# Design review of a minibinder against a DUF2771 protein

The target was a DUF2771 domain-containing protein, or possibly one domain of it. Its binding site comprised a short helix and the neighbouring strands and loops.

Target sequence: MTTHSVSRRRRALAAAGAVSAGLLALSACDKPTPLATVTVGTSSVHSEATCGGEGKAVETADLAGCLKDKGIESIKVDPDDTVRFGVDPEIADEGWTILMNGQPLTDSSTKTYRTVPGSVFFNAQYGASGDSTLVSIKGGEKDVTGLWSFKLKKDS

Starting binder sequence: QSERELIRYLIERVERLRRKGKLSPKDAERLIKILRERPKDLSDEQWRALLMLIKNELEKIEQ

The 63-residue binder faced the site with its second and third helices and the loop between them. All structures and outcomes were computed by prediction, not measured. Each mutant was made from the baseline, the best design at that point, and compared with it.

## The face of the target helix

I34E left predicted affinity about the same, and the starting design remained the baseline. Binder Ile34, on helix 2, had rested on target Ala61, whereas glutamate only grazed Ala61 and Ala64. A new salt bridge between binder Asp41 and target Lys68 may have offset the lost packing.

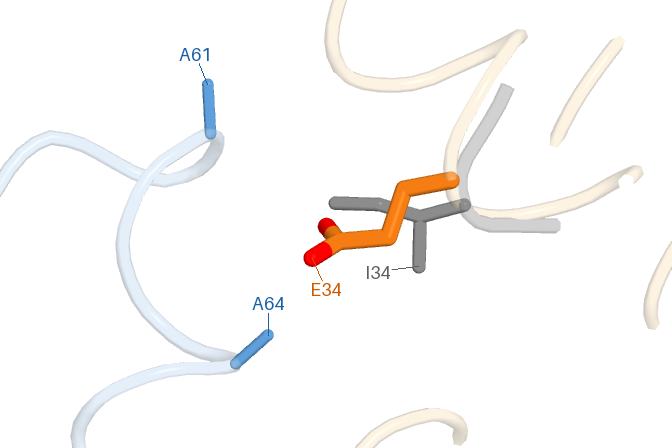
I34E beside target Ala61 and Ala64, with the old side chain gray, the new one orange and target residues blue. Throughout, dashed lines are the polar contacts of just the one model drawn; the description keeps to bonds found in a majority of the models.

R30K made no appreciable difference to predicted binding and was not kept. Like arginine, lysine lay against target Ala61 and paired with Asp62, suggesting that either long, positive side chain served.

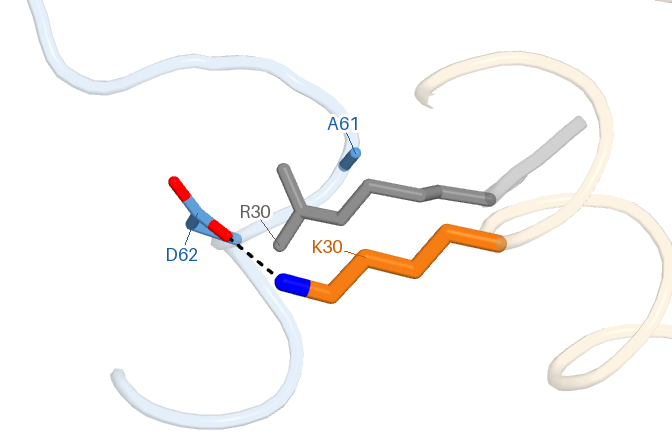
R30K with target Ala61 and Asp62.

## Helix 3 and the surrounding contacts

With N56W, predicted affinity was essentially unchanged, so asparagine stayed. Both side chains packed against target Pro104, and the large ring found no additional partner.

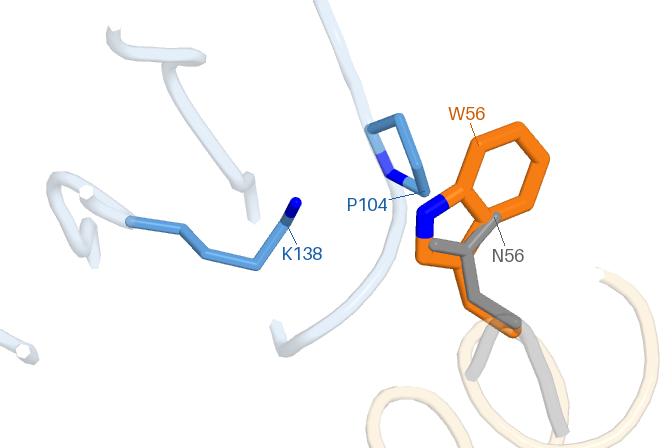
N56W near target Pro104 and Lys138.

L42I/A49K/E57W was predicted to impair binding severely. In the baseline, binder Leu42 touched target Lys68, Ala49 touched target Asn101, and Glu57 paired with target Lys138. The mutant could not be placed reliably. Losing that charge pair or introducing a lysine into the interface could have been responsible.

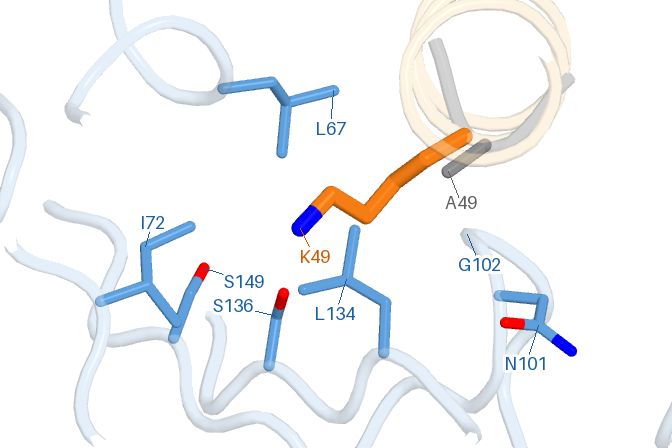
A49K overlaid on the baseline pose, among target Leu67, Asn101, Gly102, Leu134 and Ser136.

E57Y alone lowered predicted affinity. Binder Glu57 had formed a salt bridge with target Lys138 and packed against Val144, while tyrosine merely brushed target Thr60, Lys142 and Asp143. Binder Lys60 also lost its hydrogen bond to the target Lys142 backbone. New packing of binder Gln46 against target Leu67 apparently could not replace the acid's contribution.

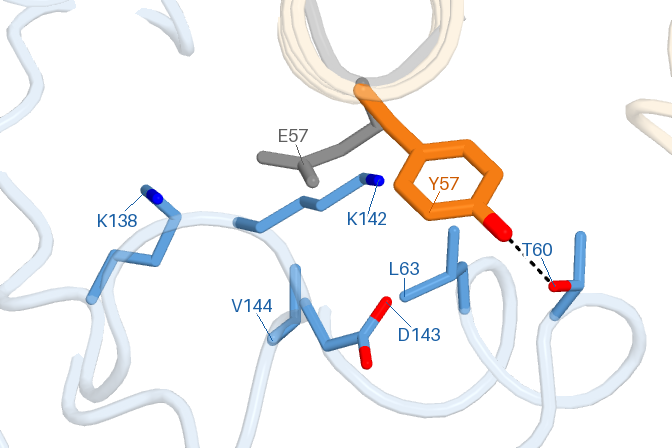
E57Y with target Thr60, Lys138, Lys142, Asp143 and Val144.

Predicted affinity was far lower for R30N/E45H/L53W, which had no dependable pose. The changes removed the charges that paired binder Arg30 with target Asp62 and binder Glu45 with target Lys151. They also put a bulky ring where binder Leu53 had met target Leu63. The individual effects could not be separated.

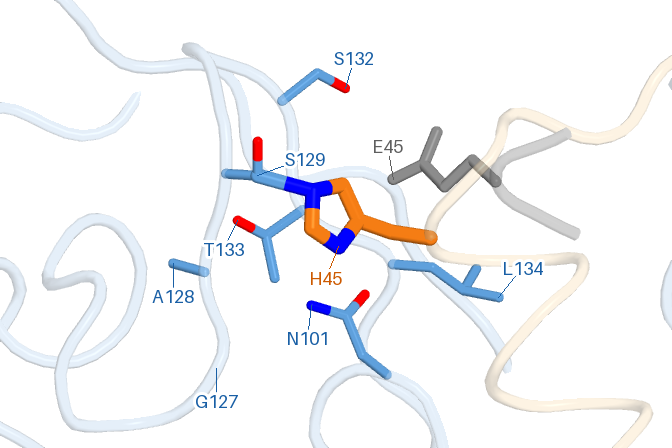
E45H near target Asn101, Ser129, Ser132, Thr133 and Leu134.

R30K/P39K/A49G also sharply impaired predicted binding, leaving the binder's placement uncertain. Since R30K alone had been tolerated, suspicion fell on the other changes. Binder Pro39 had scarcely reached the target, and Ala49 had rested on target Asn101. Replacing a loop proline or putting glycine in a helix may have loosened the binder's shape.

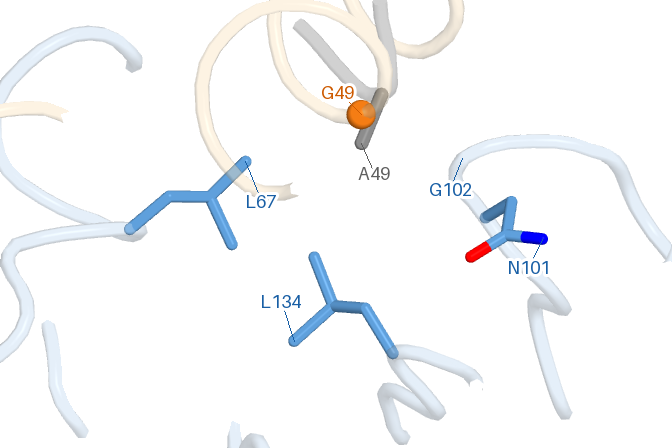
A49G with target Leu67, Asn101, Gly102 and Leu134.

For D27G/P39V/L53F, predicted affinity was again much lower. Binder Phe53 reached beyond target Leu63 to Leu67, Leu99 and Leu147, Val39 met target Lys68, and Gly27 removed a negative charge near target Glu59. However, binder Glu45 lost its salt bridge to target Lys151, Gln46 its hydrogen bond to the target Leu67 backbone, and Leu50 its contact with target Leu63. The larger ring may have displaced helix 3, although it was never tested alone.

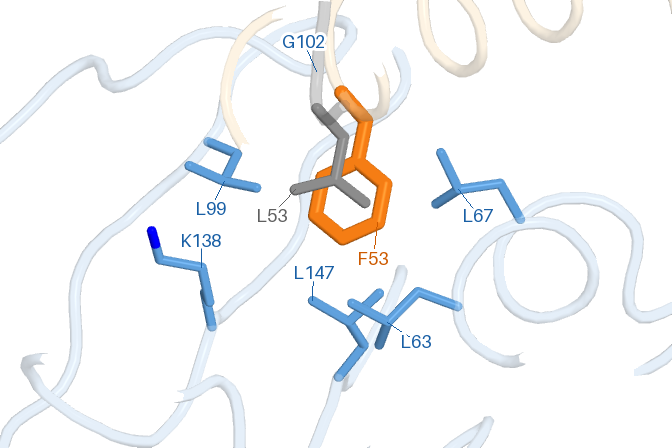
L53F among target Leu63, Leu67, Leu99 and Leu147.

## The connecting loop and the centre of the site

D27H/P39D/N56I came out level in predicted affinity, so the starting design was still the baseline. Binder His27 replaced the acid near target Glu59, packed there and hydrogen-bonded to the Ala61 backbone. Binder Asp39 paired with target Lys68, Ile56 kept the contact with target Pro104, and Ile34 reached target Ala64, while Lys60 stopped packing against target Lys142. The contacts did not explain why these gains brought no net benefit.

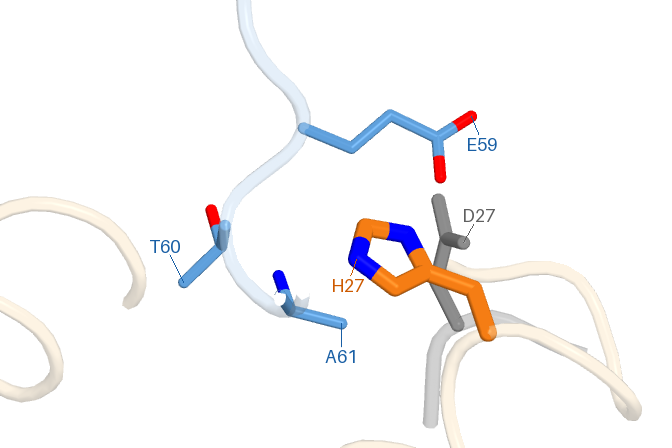
D27H beside target Glu59, Thr60 and Ala61.

D41E/A49H/I54M was predicted to improve binding and became the baseline. Where binder Ala49 had touched only target Asn101, histidine also packed against Leu67, Gly102, Leu134 and Val135, and hydrogen-bonded to Ser136 and the Gly102 backbone. A flat ring with polar nitrogens plausibly suited this partly hydrophobic, partly polar surface.

Binder positions 41 and 54 had lacked steady contacts. Now Glu41 formed a salt bridge with target Lys68, and Met54 lay against target Thr60. Binder Leu53 additionally reached target Leu147, and binder Leu58 reached target Thr60. His49 showed the broadest new contacts, but the gain belonged to the three changes together.

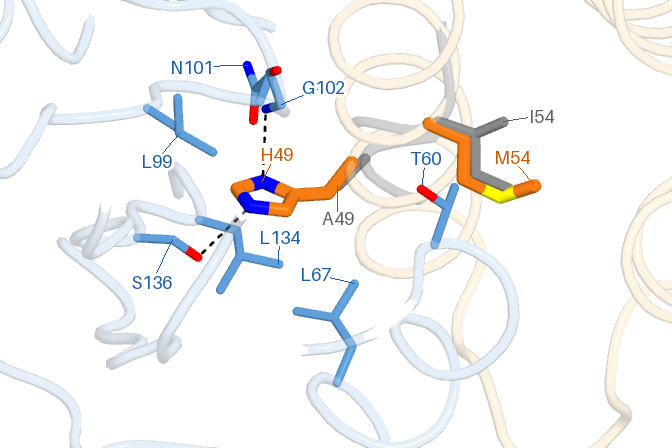
A49H and I54M with target Thr60, Leu67, Asn101, Gly102, Leu134 and Ser136.

## The two ends of helix 3

E45Y gave lower predicted affinity than the new baseline. Binder Glu45 had packed against target Leu134, hydrogen-bonded to its backbone and paired with Lys151. Tyrosine instead contacted target Ser132 and the Ser129 backbone, apparently a poor exchange for a carboxylate that engaged both a strand and a positive charge.

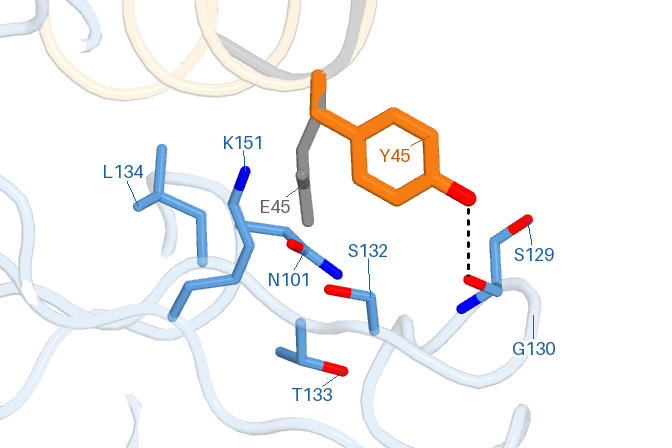
E45Y with target Ser129, Ser132, Leu134 and Lys151.

A large drop in predicted affinity followed E45Y/Q46Y/L58D, and no reliable complex emerged. Besides the already unfavourable E45Y, the mutant replaced binder Gln46, which had bonded to the target Leu67 backbone, and put a charge where binder Leu58 had touched target Thr60. Either might have deepened the loss.

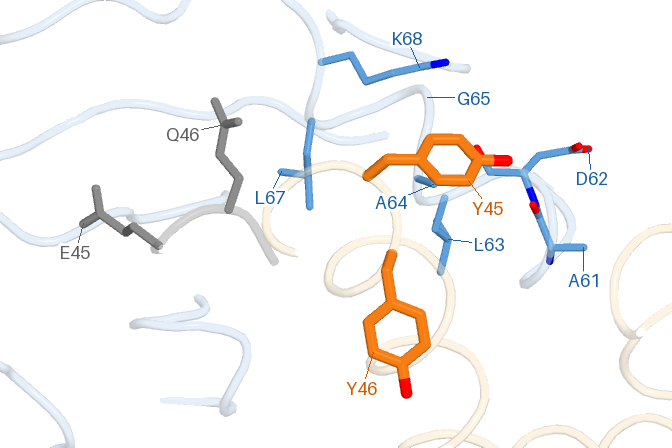
E45Y and Q46Y superimposed on the baseline pose, with target Leu63, Ala64, Leu67 and Lys68.

K60R had little effect on predicted binding and was not adopted. Binder Lys60 had hydrogen-bonded to the backbones of target Glu141 and Lys142, close to the like charge of Lys138. Arginine kept the Lys142 bond and gained a salt bridge with target Asp143 but gave up the Glu141 bond, seemingly an even trade.

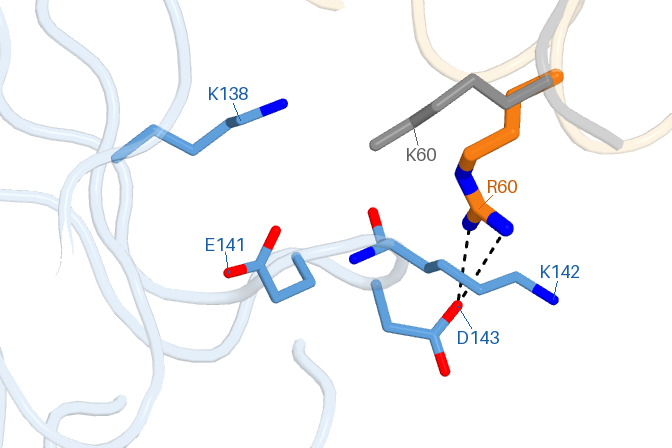
K60R near target Lys138, Glu141, Lys142 and Asp143.

E45Y/L53R/E57I was predicted to impair binding greatly, and its pose could not be trusted. It removed the binder's acidic partners for target Lys151 and Lys138, and placed a charge where binder Leu53 had met target Leu63 and Leu147. Replacing either acid with tyrosine had hurt on its own, and arginine among leucines probably added to the cost.

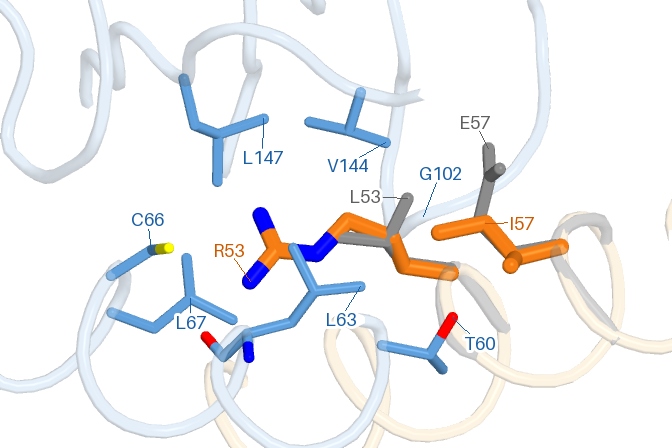
L53R and E57I laid over the baseline pose, with target Thr60, Leu63, Leu67, Val144 and Leu147.

## The rim of the interface

Predicted affinity held steady with E41W, and the baseline kept glutamate. Tryptophan exchanged the salt bridge to target Lys68 for packing across Ala64 and Lys68, while binder Leu42 lost touch with that lysine. The salt bridge therefore appeared replaceable.

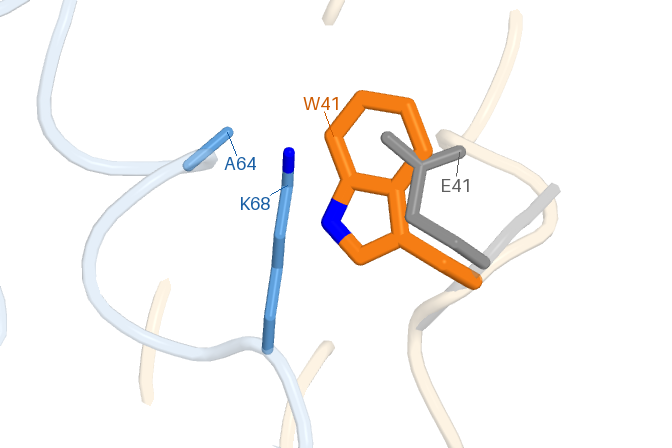
E41W beside target Ala64 and Lys68.

L42V/E45M/R48M lowered predicted affinity. The shorter binder Val42 lost leucine's contacts with target Leu67 and Lys68. Binder Met45 lay along target Ser132, Thr133 and Leu134 without glutamate's hydrogen bond or salt bridge, and Met48 lost a marginal contact with target Asn101. Binder Glu41, Leu50 and Lys60 shed contacts too, suggesting a wider loosening that could not be assigned to any one change.

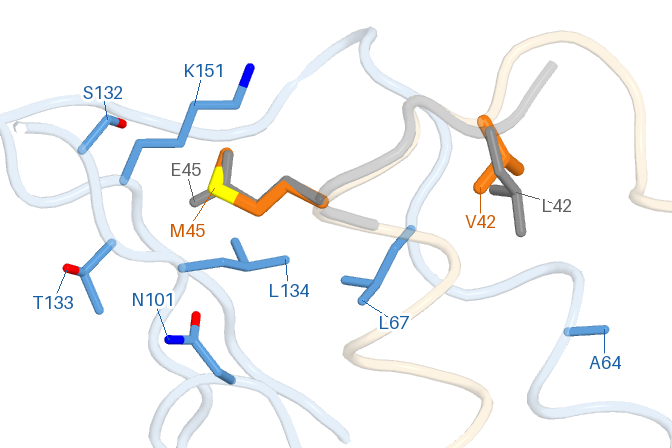
E45M and L42V with target Leu67, Ser132, Thr133, Leu134 and Lys151.

With D27E, predicted affinity was higher, and the change was carried forward. Binder Asp27 had sat near the like charge of target Glu59. Glutamate remained near that charge but packed against the residue and hydrogen-bonded to the backbones of target Thr60 and Ala61. Its extra methylene probably let the carboxylate reach the start of the target helix, where exposed backbone NH groups favour an acid. Binder Arg30 also gained a salt bridge with target Glu59, and binder Ile34 gained packing against target Ala61.

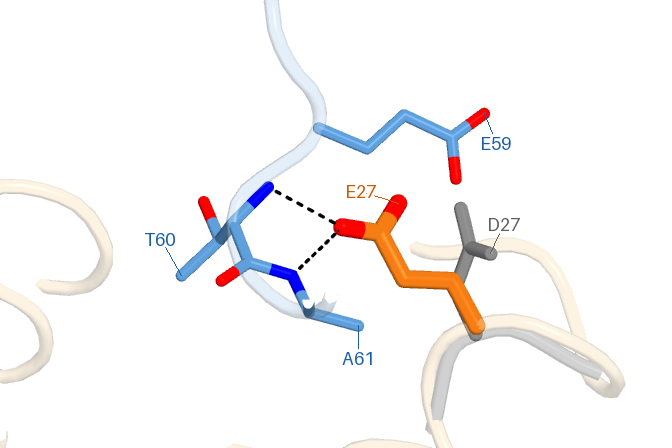
D27E beside target Glu59, Thr60 and Ala61.

K60R, repeated on this baseline, again left predicted affinity about the same and was not kept. As before, a new salt bridge to target Asp143 came at the expense of the hydrogen bond to the Glu141 backbone.

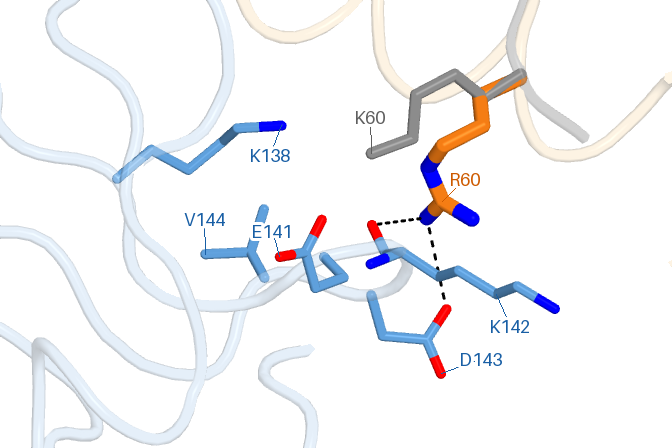
K60R with target Lys138, Glu141, Lys142, Asp143 and Val144.

## The interface as a whole

The best design was D27E/D41E/A49H/I54M, which had higher predicted affinity than the start and a confidently modelled interface.

Final binder sequence: QSERELIRYLIERVERLRRKGKLSPKEAERLIKILRERPKELSDEQWRHLLMLMKNELEKIEQ

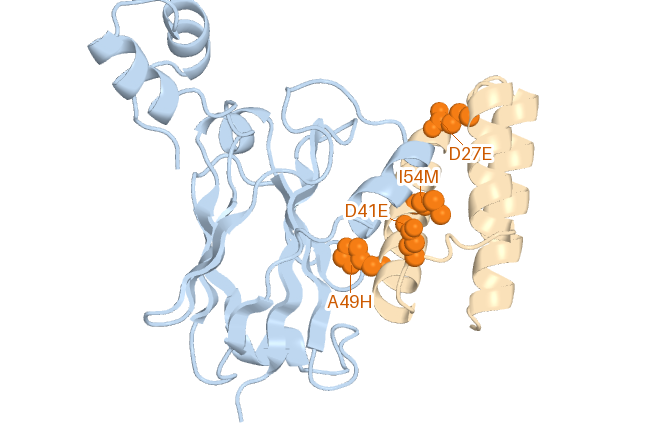
The final complex, with the target pale blue, the binder pale orange and the side chains that differ from the start as orange spheres.

The predictions favoured a hydrophobic centre flanked by well-placed acids. Binder Leu50 and Leu53 covered the patch formed by target Leu63, Leu67 and Leu147, while binder Leu31, Ile34, Leu42, Met54 and Leu58 lined the target helix and Gln46 bonded to its backbone. Binder His49 combined packing with hydrogen bonds, although its benefit was seen only alongside Glu41 and Met54.

The clearest evidence, from single changes, favoured glutamate at binder position 45 for target Lys151 and the Leu134 backbone, at 57 for target Lys138, and at 27 for the start of the target helix. Binder positions 30 and 60 accepted either lysine or arginine, and 34, 41 and 56 tolerated the substitutions tried.

The predictions argued against removing the acids at binder positions 45 and 57. Less certainly, because the evidence came from combined changes, they disfavoured aromatic residues or arginine at 53, glycine or lysine at 49, and beta-branched residues at 42. New contacts did not reliably raise predicted affinity, especially when established polar ones were lost.